RutC is an aminoacrylate peracid reductase from Pseudomonadota bacteria. The site addressed here was a patch of loops in the early part of its chain, and the binder was a nanobody.

Target sequence: MAIRTIYSPKVLVSPNPHSQATMAGNHFYTATVSLDLEGKVVGVGDIRAQTRQALTNLTHLLEAAGGTLKDVARVMIYLSDMRYFQGMNEAYREFFHGDVLPSRATVTGTFGIPELLVEFDVIAHIEND

Starting nanobody: EVQLLESGGGLVQPGGSLRLSCAASGFTPKSTYESWVRQAPGKGPEWVSAIESDTGKTDYADSVKGRFTISRDNSKNTLYLQMNSLRAEDTAVYYCAKIVKVGGQLKQYRGQGTLVTVSS

The predicted pose of the binder on its target:
């Protein structure tokens, strides 16, 4: 089964050796953070703004793959500090609010860009029509 | 390496029109997408429009839909943005971008930008 890359012009093209997202069959894989098209952090010090930006980036990548947030099956969340958990959840609910929510886990981590507060590691299932 | 140069910016009154050009030079491998991004003073970059190289399919930000038209002249290797019904909020530096697949990795080339000022 060939792995294909997903590209959205609305999302940063990283200088690092990875794709924005990939598909293997109907399975979609990505991770998103609060970076704009120039690679600058949006919402420095603001967990709600960073969550919104990261999930907006996710929405763009899902769209490029022919899917939506309803196709998300799993989310792994990394926070720079667990103090941001409640604020992250508040913004997260703006994006994930249907009858079926993805499974989820949240842990802490250290990011290479110190201003980042959150990262979403996502698996989705997108039916090909 | 691809080098991009934007032109066609300037000062225009509200309701006016401008056409931006983006000329590509140097070695130009086949792109996957070409796009326009703008950055207003003190703001982050905003995606404006894109055109998919193989299909010609276009897409626009809601804020410009119906007013801006992206197009490409393959014979001149030039990307255009026709901007009609300009508003003060369209004031920004406009950048073109070209997305090229090199091996398994996407590379983005971006020009220096051209300033568009919409003011009475």
């Amino acid at each position: 089964m060939a792995i294909r890359t997903i590209y959205s012009p609305k999302v940063l093209v990283s200088p690092n050796p990875h794709s924005q997202a990939t598909m293997a069959g109907n399975h979609f894989y990505t991770a998103t953070v609060s970076l704009d098209l120039e690679g600058k952090v949006v919402g420095v010090g603001d967990i709600r703004a960073q969550t919104r930006q990261a999930l907006t980036n996710l929405t763009h990548l899902l769209e490029a793959a022919g899917g939506t947030l309803k196709d998300v099956a799993r989310v792994m969340i990394y926070l720079s500090d667990m103090r941001y958990f409640q604020g992250m959840n508040e913004a997260y609910r703006e994006f994930f609010h249907g009858d079926v929510l993805p499974s989820r886990a949240t842990v802490t981590g250290t990011f290479g860009i110190p201003e980042l507060l959150v990262e979403f590691d996502v698996i989705a299932h997108i039916e090909n029509d | 390496e691809v080098q991009l140069l934007e032109s066609g910016g300037g000062l225009v009154q509200p309701g006016g029109s401008l056409r931006l050009s983006c000329a590509a030079s140097g070695f130009t491998p086949k792109s996957t997408y070409e796009s326009w991004v703008r950055q207003a003073p003190g703001k982050g970059p905003e995606w404006v429009s894109a055109i998919e190289s193989d299909t010609g399919k276009t897409d626009y930000a809601d804020s410009v839909k119906g007013r801006f038209t992206i197009s490409r002249d393959n014979s001149k290797n030039t990307l255009y943005l026709q901007m009609n019904s300009l508003r003060a909020e369209d004031t920004a530096v406009y950048y073109c971008a070209k997305i090229v697949k090199v091996g398994g990795q996407l590379k983005q080339y971006r020009g220096q930008g051209t300033l568009v000022t919409v003011s009475s």

All the structures and binding effects described here came from computation rather than experiment. Residues are numbered sequentially along each chain, not by an antibody scheme.

One stretch of the site ran from RutC's Tyr7 to Gln20. In the starting model, the nanobody's Tyr33, Ile99 and Leu106 gathered around target Tyr7, its Trp47 and Ala50 lay against Pro9, and its Asp59 formed a salt bridge with Lys10. From CDR3, Gln108 rested on the target's Val13, and Gln105 hydrogen-bonded to the backbone of Pro15 and Asn16. A second RutC stretch, Asp36 to Glu38, met the nanobody's framework. Each mutant was built on, and compared with, the best design at that point, called the template.

The first mutant, Asp59→Gly in CDR2, was predicted to be strongly deleterious. The aspartate had paired its negative charge with the target's Lys10, and glycine left no side chain to do so. The mutant could not be placed reliably on RutC, which suggested that the salt bridge helped anchor it, although glycine's extra flexibility may also have mattered.

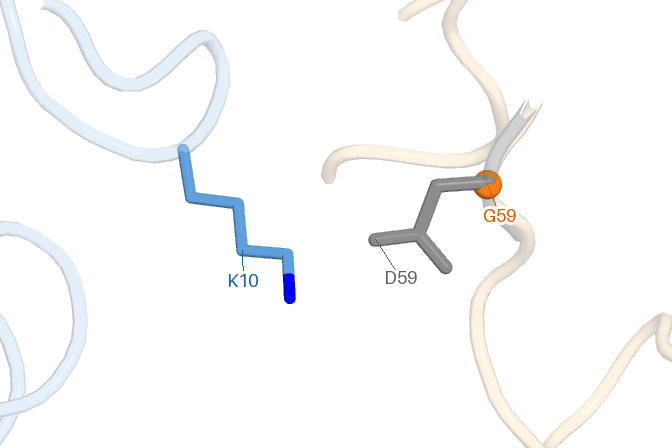
Asp59→Gly near target Lys10, with the mutant laid onto the template's pose, the old side chain in gray, the new residue in orange and the target in blue. Dashes in these pictures mark polar contacts in a single prediction; only those that persist from model to model count as bonds in the text.

Lys101→Thr, in CDR3, was predicted to be deleterious. The lysine had only grazed RutC's Thr5, and the shorter threonine made no consistent contact. So faint a contact did not readily explain the result.

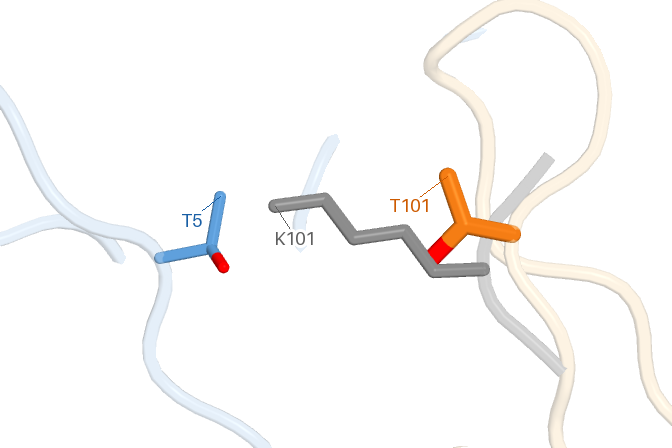
Lys101→Thr, shown with target Thr5.

Thr32→Ile in CDR1 and Asp54→Lys in CDR2 came together, and the pair was predicted to be beneficial. Neither original residue had held a steady contact. Ile32 now leaned on the target's Tyr7, a plausible partner for a hydrophobic side chain, while Lys54 remained unengaged. The nanobody's Tyr33 also gained contact with target Pro9, and its Ile99 with Val13. Better packing may have been responsible, but neither mutation was tested alone. Both were carried into the new template.

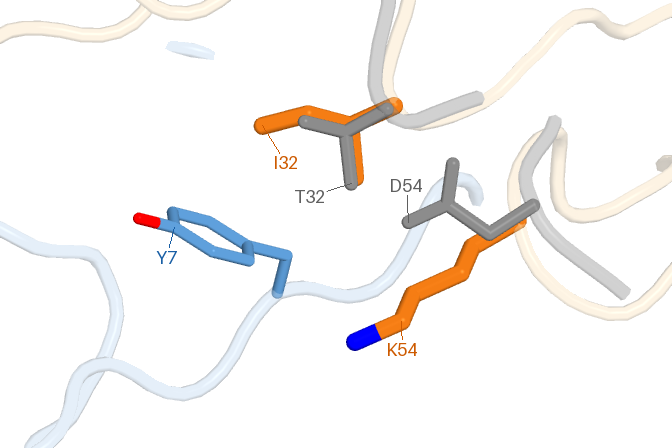
Thr32→Ile and Asp54→Lys, shown with target Tyr7.

The prediction for Leu106→Val in CDR3 was beneficial, and this mutant became the template. Leucine had by then been touching both Tyr7 and Gln20 of RutC, whereas valine kept only Tyr7. The nanobody's Tyr33 also lost its contact with Tyr7. A design could thus improve while shedding contacts, perhaps because a compact hydrophobic residue fitted more comfortably beside the target's ring.

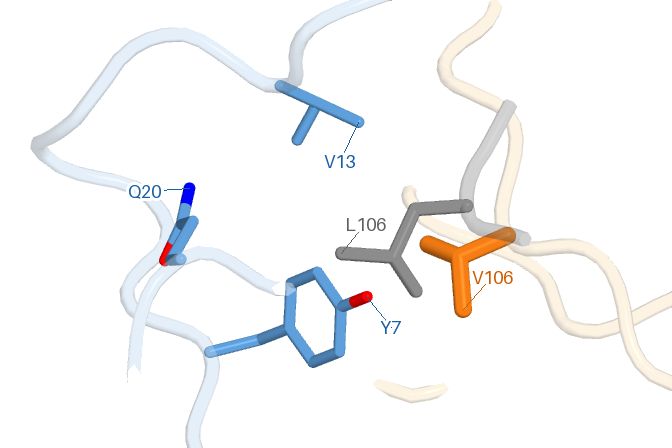
Leu106→Val with target Tyr7, Val13 and Gln20.

Tyr33→Gly, in CDR1, was computed to be deleterious. The tyrosine had lain against target Pro9, a common pairing of aromatic and proline rings, and glycine offered nothing in its place. Nearby contacts shifted too: the nanobody's Ile32 and Ile99 picked up Tyr7, but Ile99 let go of Pro9 and Val13, and Val106 left Tyr7. The ring may therefore have helped position its neighbors.

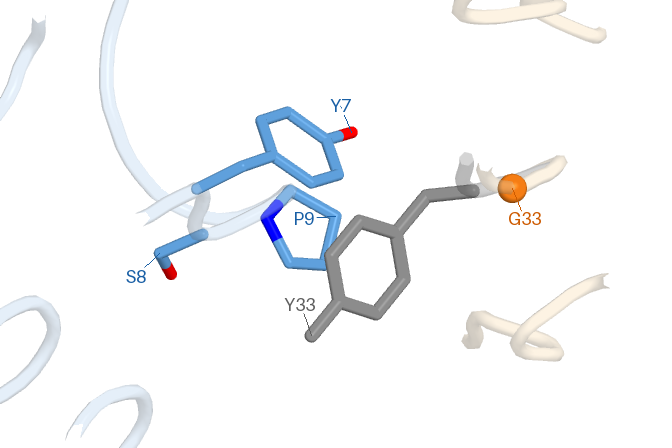
Tyr33→Gly with target Tyr7, Ser8 and Pro9.

At the same position, Tyr33→Ser was predicted to be strongly deleterious. Serine touched RutC's Tyr7 instead of Pro9, and the nanobody's Ile99 and Val106 changed partners as they had with glycine. Both results pointed to a need for a large side chain against Pro9, though the contacts did not make clear why serine cost more.

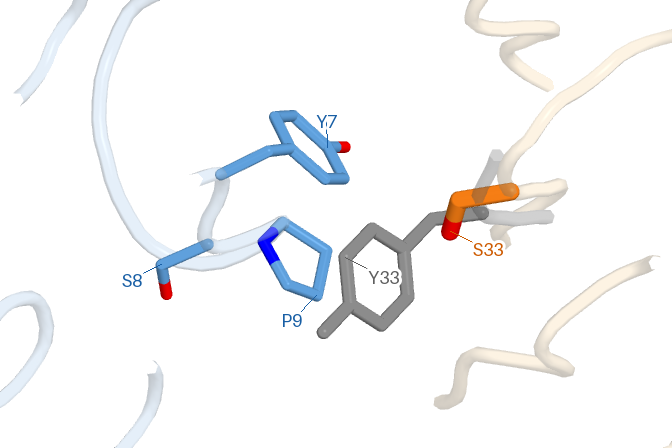
Tyr33→Ser with target Tyr7, Ser8 and Pro9.

Combining Ser35→Phe in CDR1 with Gln108→Ile in CDR3 gave a strongly deleterious prediction. Phenylalanine pressed against target Pro9, which serine had only brushed, and isoleucine kept glutamine's contact with Val13. These contacts did not account for the loss. Crowding by the new ring or removal of the polar amide could have contributed, but the two effects could not be separated.

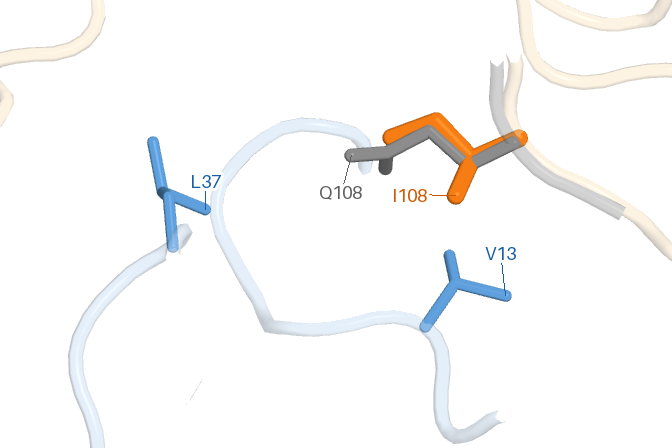
Gln108→Ile with target Val13 and Leu37.

Ile99→Met in CDR3 was predicted to be beneficial. Isoleucine had sat against RutC's Pro9 and Val13, while methionine spanned Tyr7 and Val13. Its longer, unbranched and flexible side chain probably made it better at bridging these two nonpolar surfaces. Met99 joined Ile32, Lys54 and Val106 in the template.

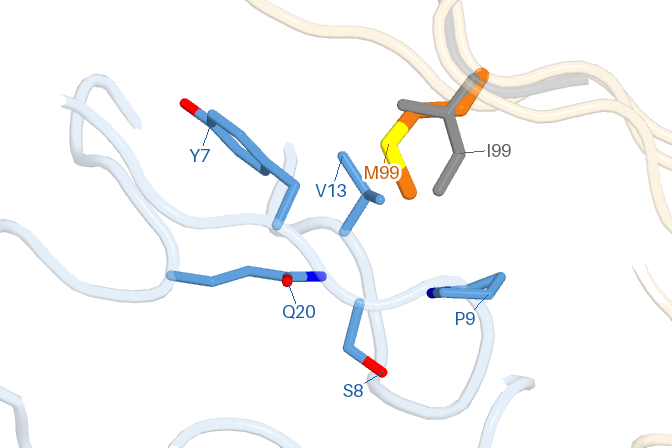
Ile99→Met with target Tyr7, Ser8, Pro9, Val13 and Gln20.

For Lys107→Thr, also in CDR3, the predicted effect was neutral. Old and new side chains alike only skimmed target Val13. The nanobody's Lys101 gained a hydrogen bond to RutC's Thr5, while its Gln105 lost one to the Pro15 backbone, and these changes may have offset each other. The template kept its lysine.

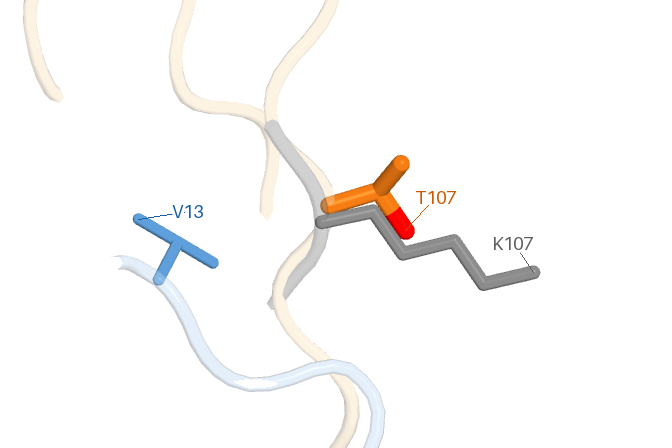
Lys107→Thr, shown with target Val13.

A mutant carrying Asp59→Tyr and Val106→Trp was predicted to be strongly deleterious. It removed the charge that had paired with target Lys10 and put a bulky indole where valine had met Tyr7. No dependable binding arrangement emerged. The result agreed with the earlier loss of Asp59, although the tryptophan could have shared the blame.

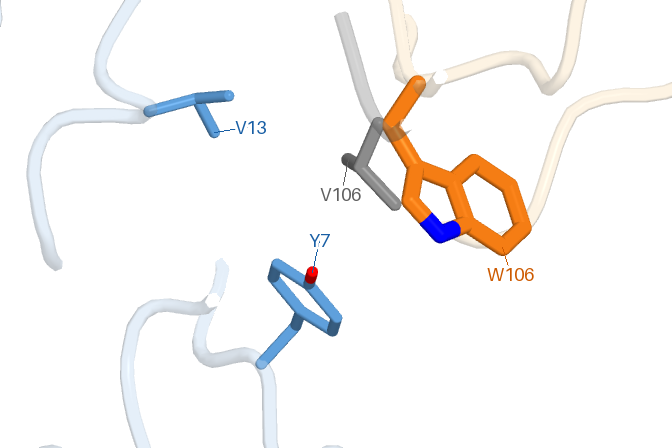
Val106→Trp with target Tyr7 and Val13, the mutant laid onto the template's pose.

Ser35→Val in CDR1, together with Ala50→Lys in CDR2, was computed to be strongly deleterious. Both original residues were small and faced RutC's Pro9, with alanine in firm contact and serine just within reach. The mutant's position on the target was uncertain. A long, charged lysine would plausibly fit badly against that nonpolar ring, but its effect was not isolated from the valine's.

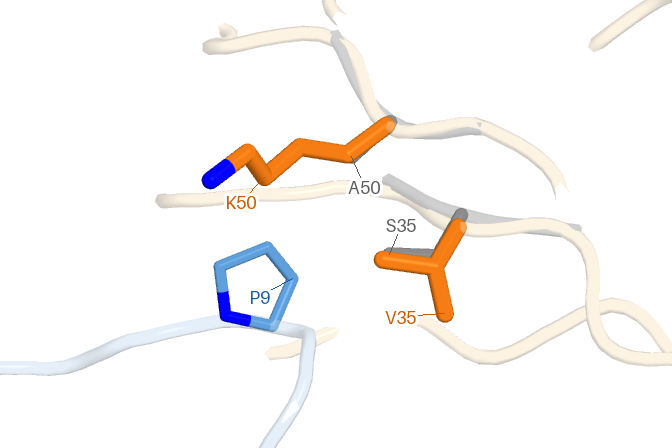
Ala50→Lys and Ser35→Val with target Pro9, the mutant laid onto the template's pose.

The single mutation Val106→His had a strongly deleterious predicted effect. Histidine retained the contact with target Tyr7 and added one with Thr5, so touching more of RutC was not enough. As with the comparison of leucine and valine, this position seemed to prefer a small nonpolar side chain, and histidine was both larger and more polar.

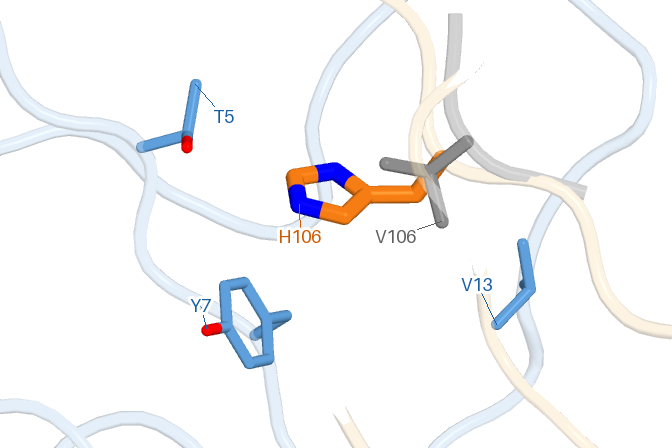
Val106→His with target Thr5, Tyr7 and Val13.

Pairing Ala50→Gly with Val106→Phe was predicted to be strongly deleterious. One mutation took away the methyl group that had met RutC's Pro9, and the other enlarged the side chain next to Tyr7. Either a gap or crowding could have been responsible, but the modelled complex was too uncertain to show new contacts.

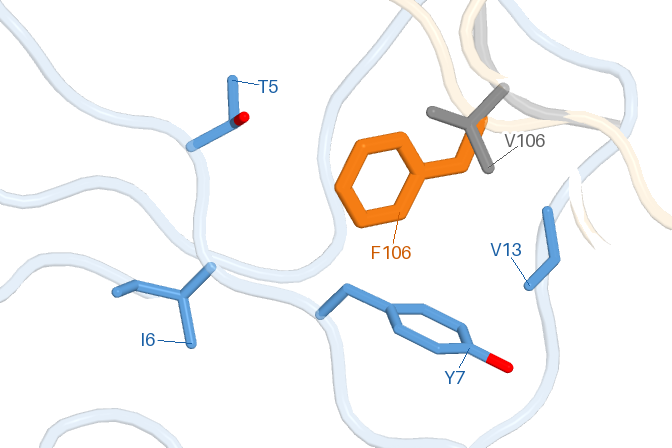
Val106→Phe with target Thr5, Ile6, Tyr7 and Val13.

Met99→Thr came out as deleterious in the prediction. Where methionine had reached both Tyr7 and Val13 of the target, threonine made only a glancing contact with Val13. The nanobody's Ile32 settled against Tyr7 without making up the difference. Threonine was probably too short and polar to fill this space.

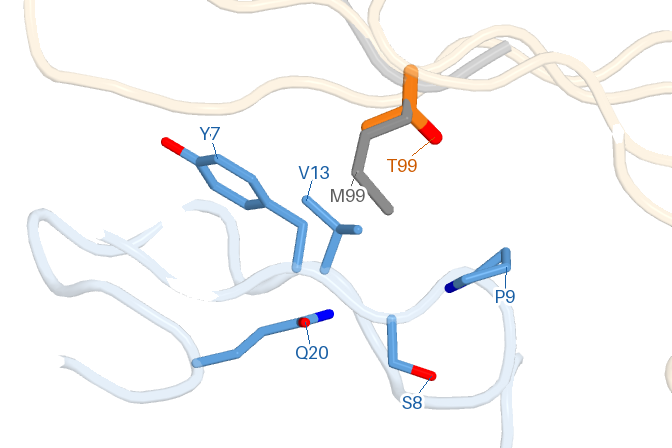
Met99→Thr with target Tyr7, Ser8, Pro9, Val13 and Gln20.

Tyr33→Ala and Val106→Asn were jointly predicted to be strongly deleterious. The ring against target Pro9 was gone, a polar amide replaced the valine beside Tyr7, and the nanobody found no convincing placement. This matched the single mutants at both positions, without revealing which change mattered more.

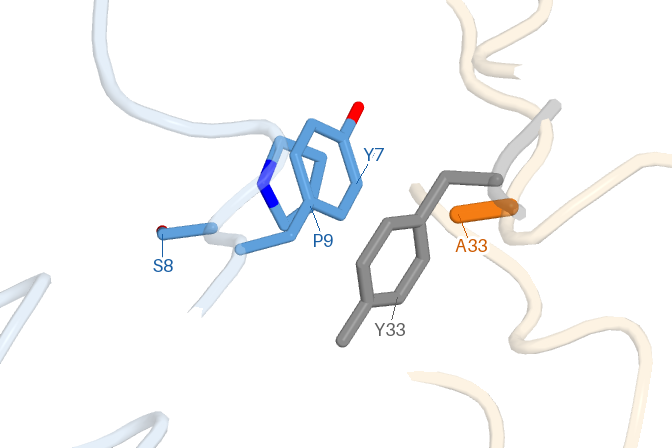
Tyr33→Ala with target Tyr7, Ser8 and Pro9.

The best design overall was the template carrying Thr32→Ile, Asp54→Lys, Ile99→Met and Leu106→Val. Relative to the starting nanobody, these mutations together were predicted to be strongly beneficial.

Final nanobody: EVQLLESGGGLVQPGGSLRLSCAASGFTPKSIYESWVRQAPGKGPEWVSAIESKTGKTDYADSVKGRFTISRDNSKNTLYLQMNSLRAEDTAVYYCAKMVKVGGQVKQYRGQGTLVTVSS

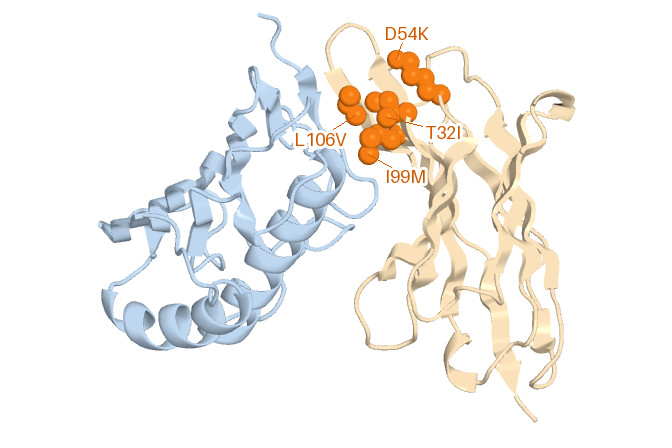
The whole final complex, with RutC in pale blue, the nanobody in pale orange and the side chains that differ from the start as orange spheres.

The predictions favored a binder with well-fitted, largely nonpolar side chains around RutC's Tyr7, Pro9 and Val13. That meant a long, flexible methionine at nanobody position 99, a compact valine at 106 and an aromatic tyrosine at 33, along with an acidic residue at 59 to pair with target Lys10. Ile32 and Lys54 helped as a pair, though neither held a steady contact in the final model. Several untested nanobody residues also carried the interface: Trp47 against Pro9 and Lys10, Gln105 bonded to the Pro15 backbone, and Val37, Gln39 and Pro45 along the target's Asp36 to Glu38 loop.

The changes the predictions disfavored in the nanobody were removing the charge at 59, shrinking Tyr33, putting threonine at 99 or 101, and placing a bulkier or more polar residue at 106. They also favored leaving Ser35 and Ala50 as they were beside target Pro9, and Gln108 against Val13, although that evidence came only from double mutants.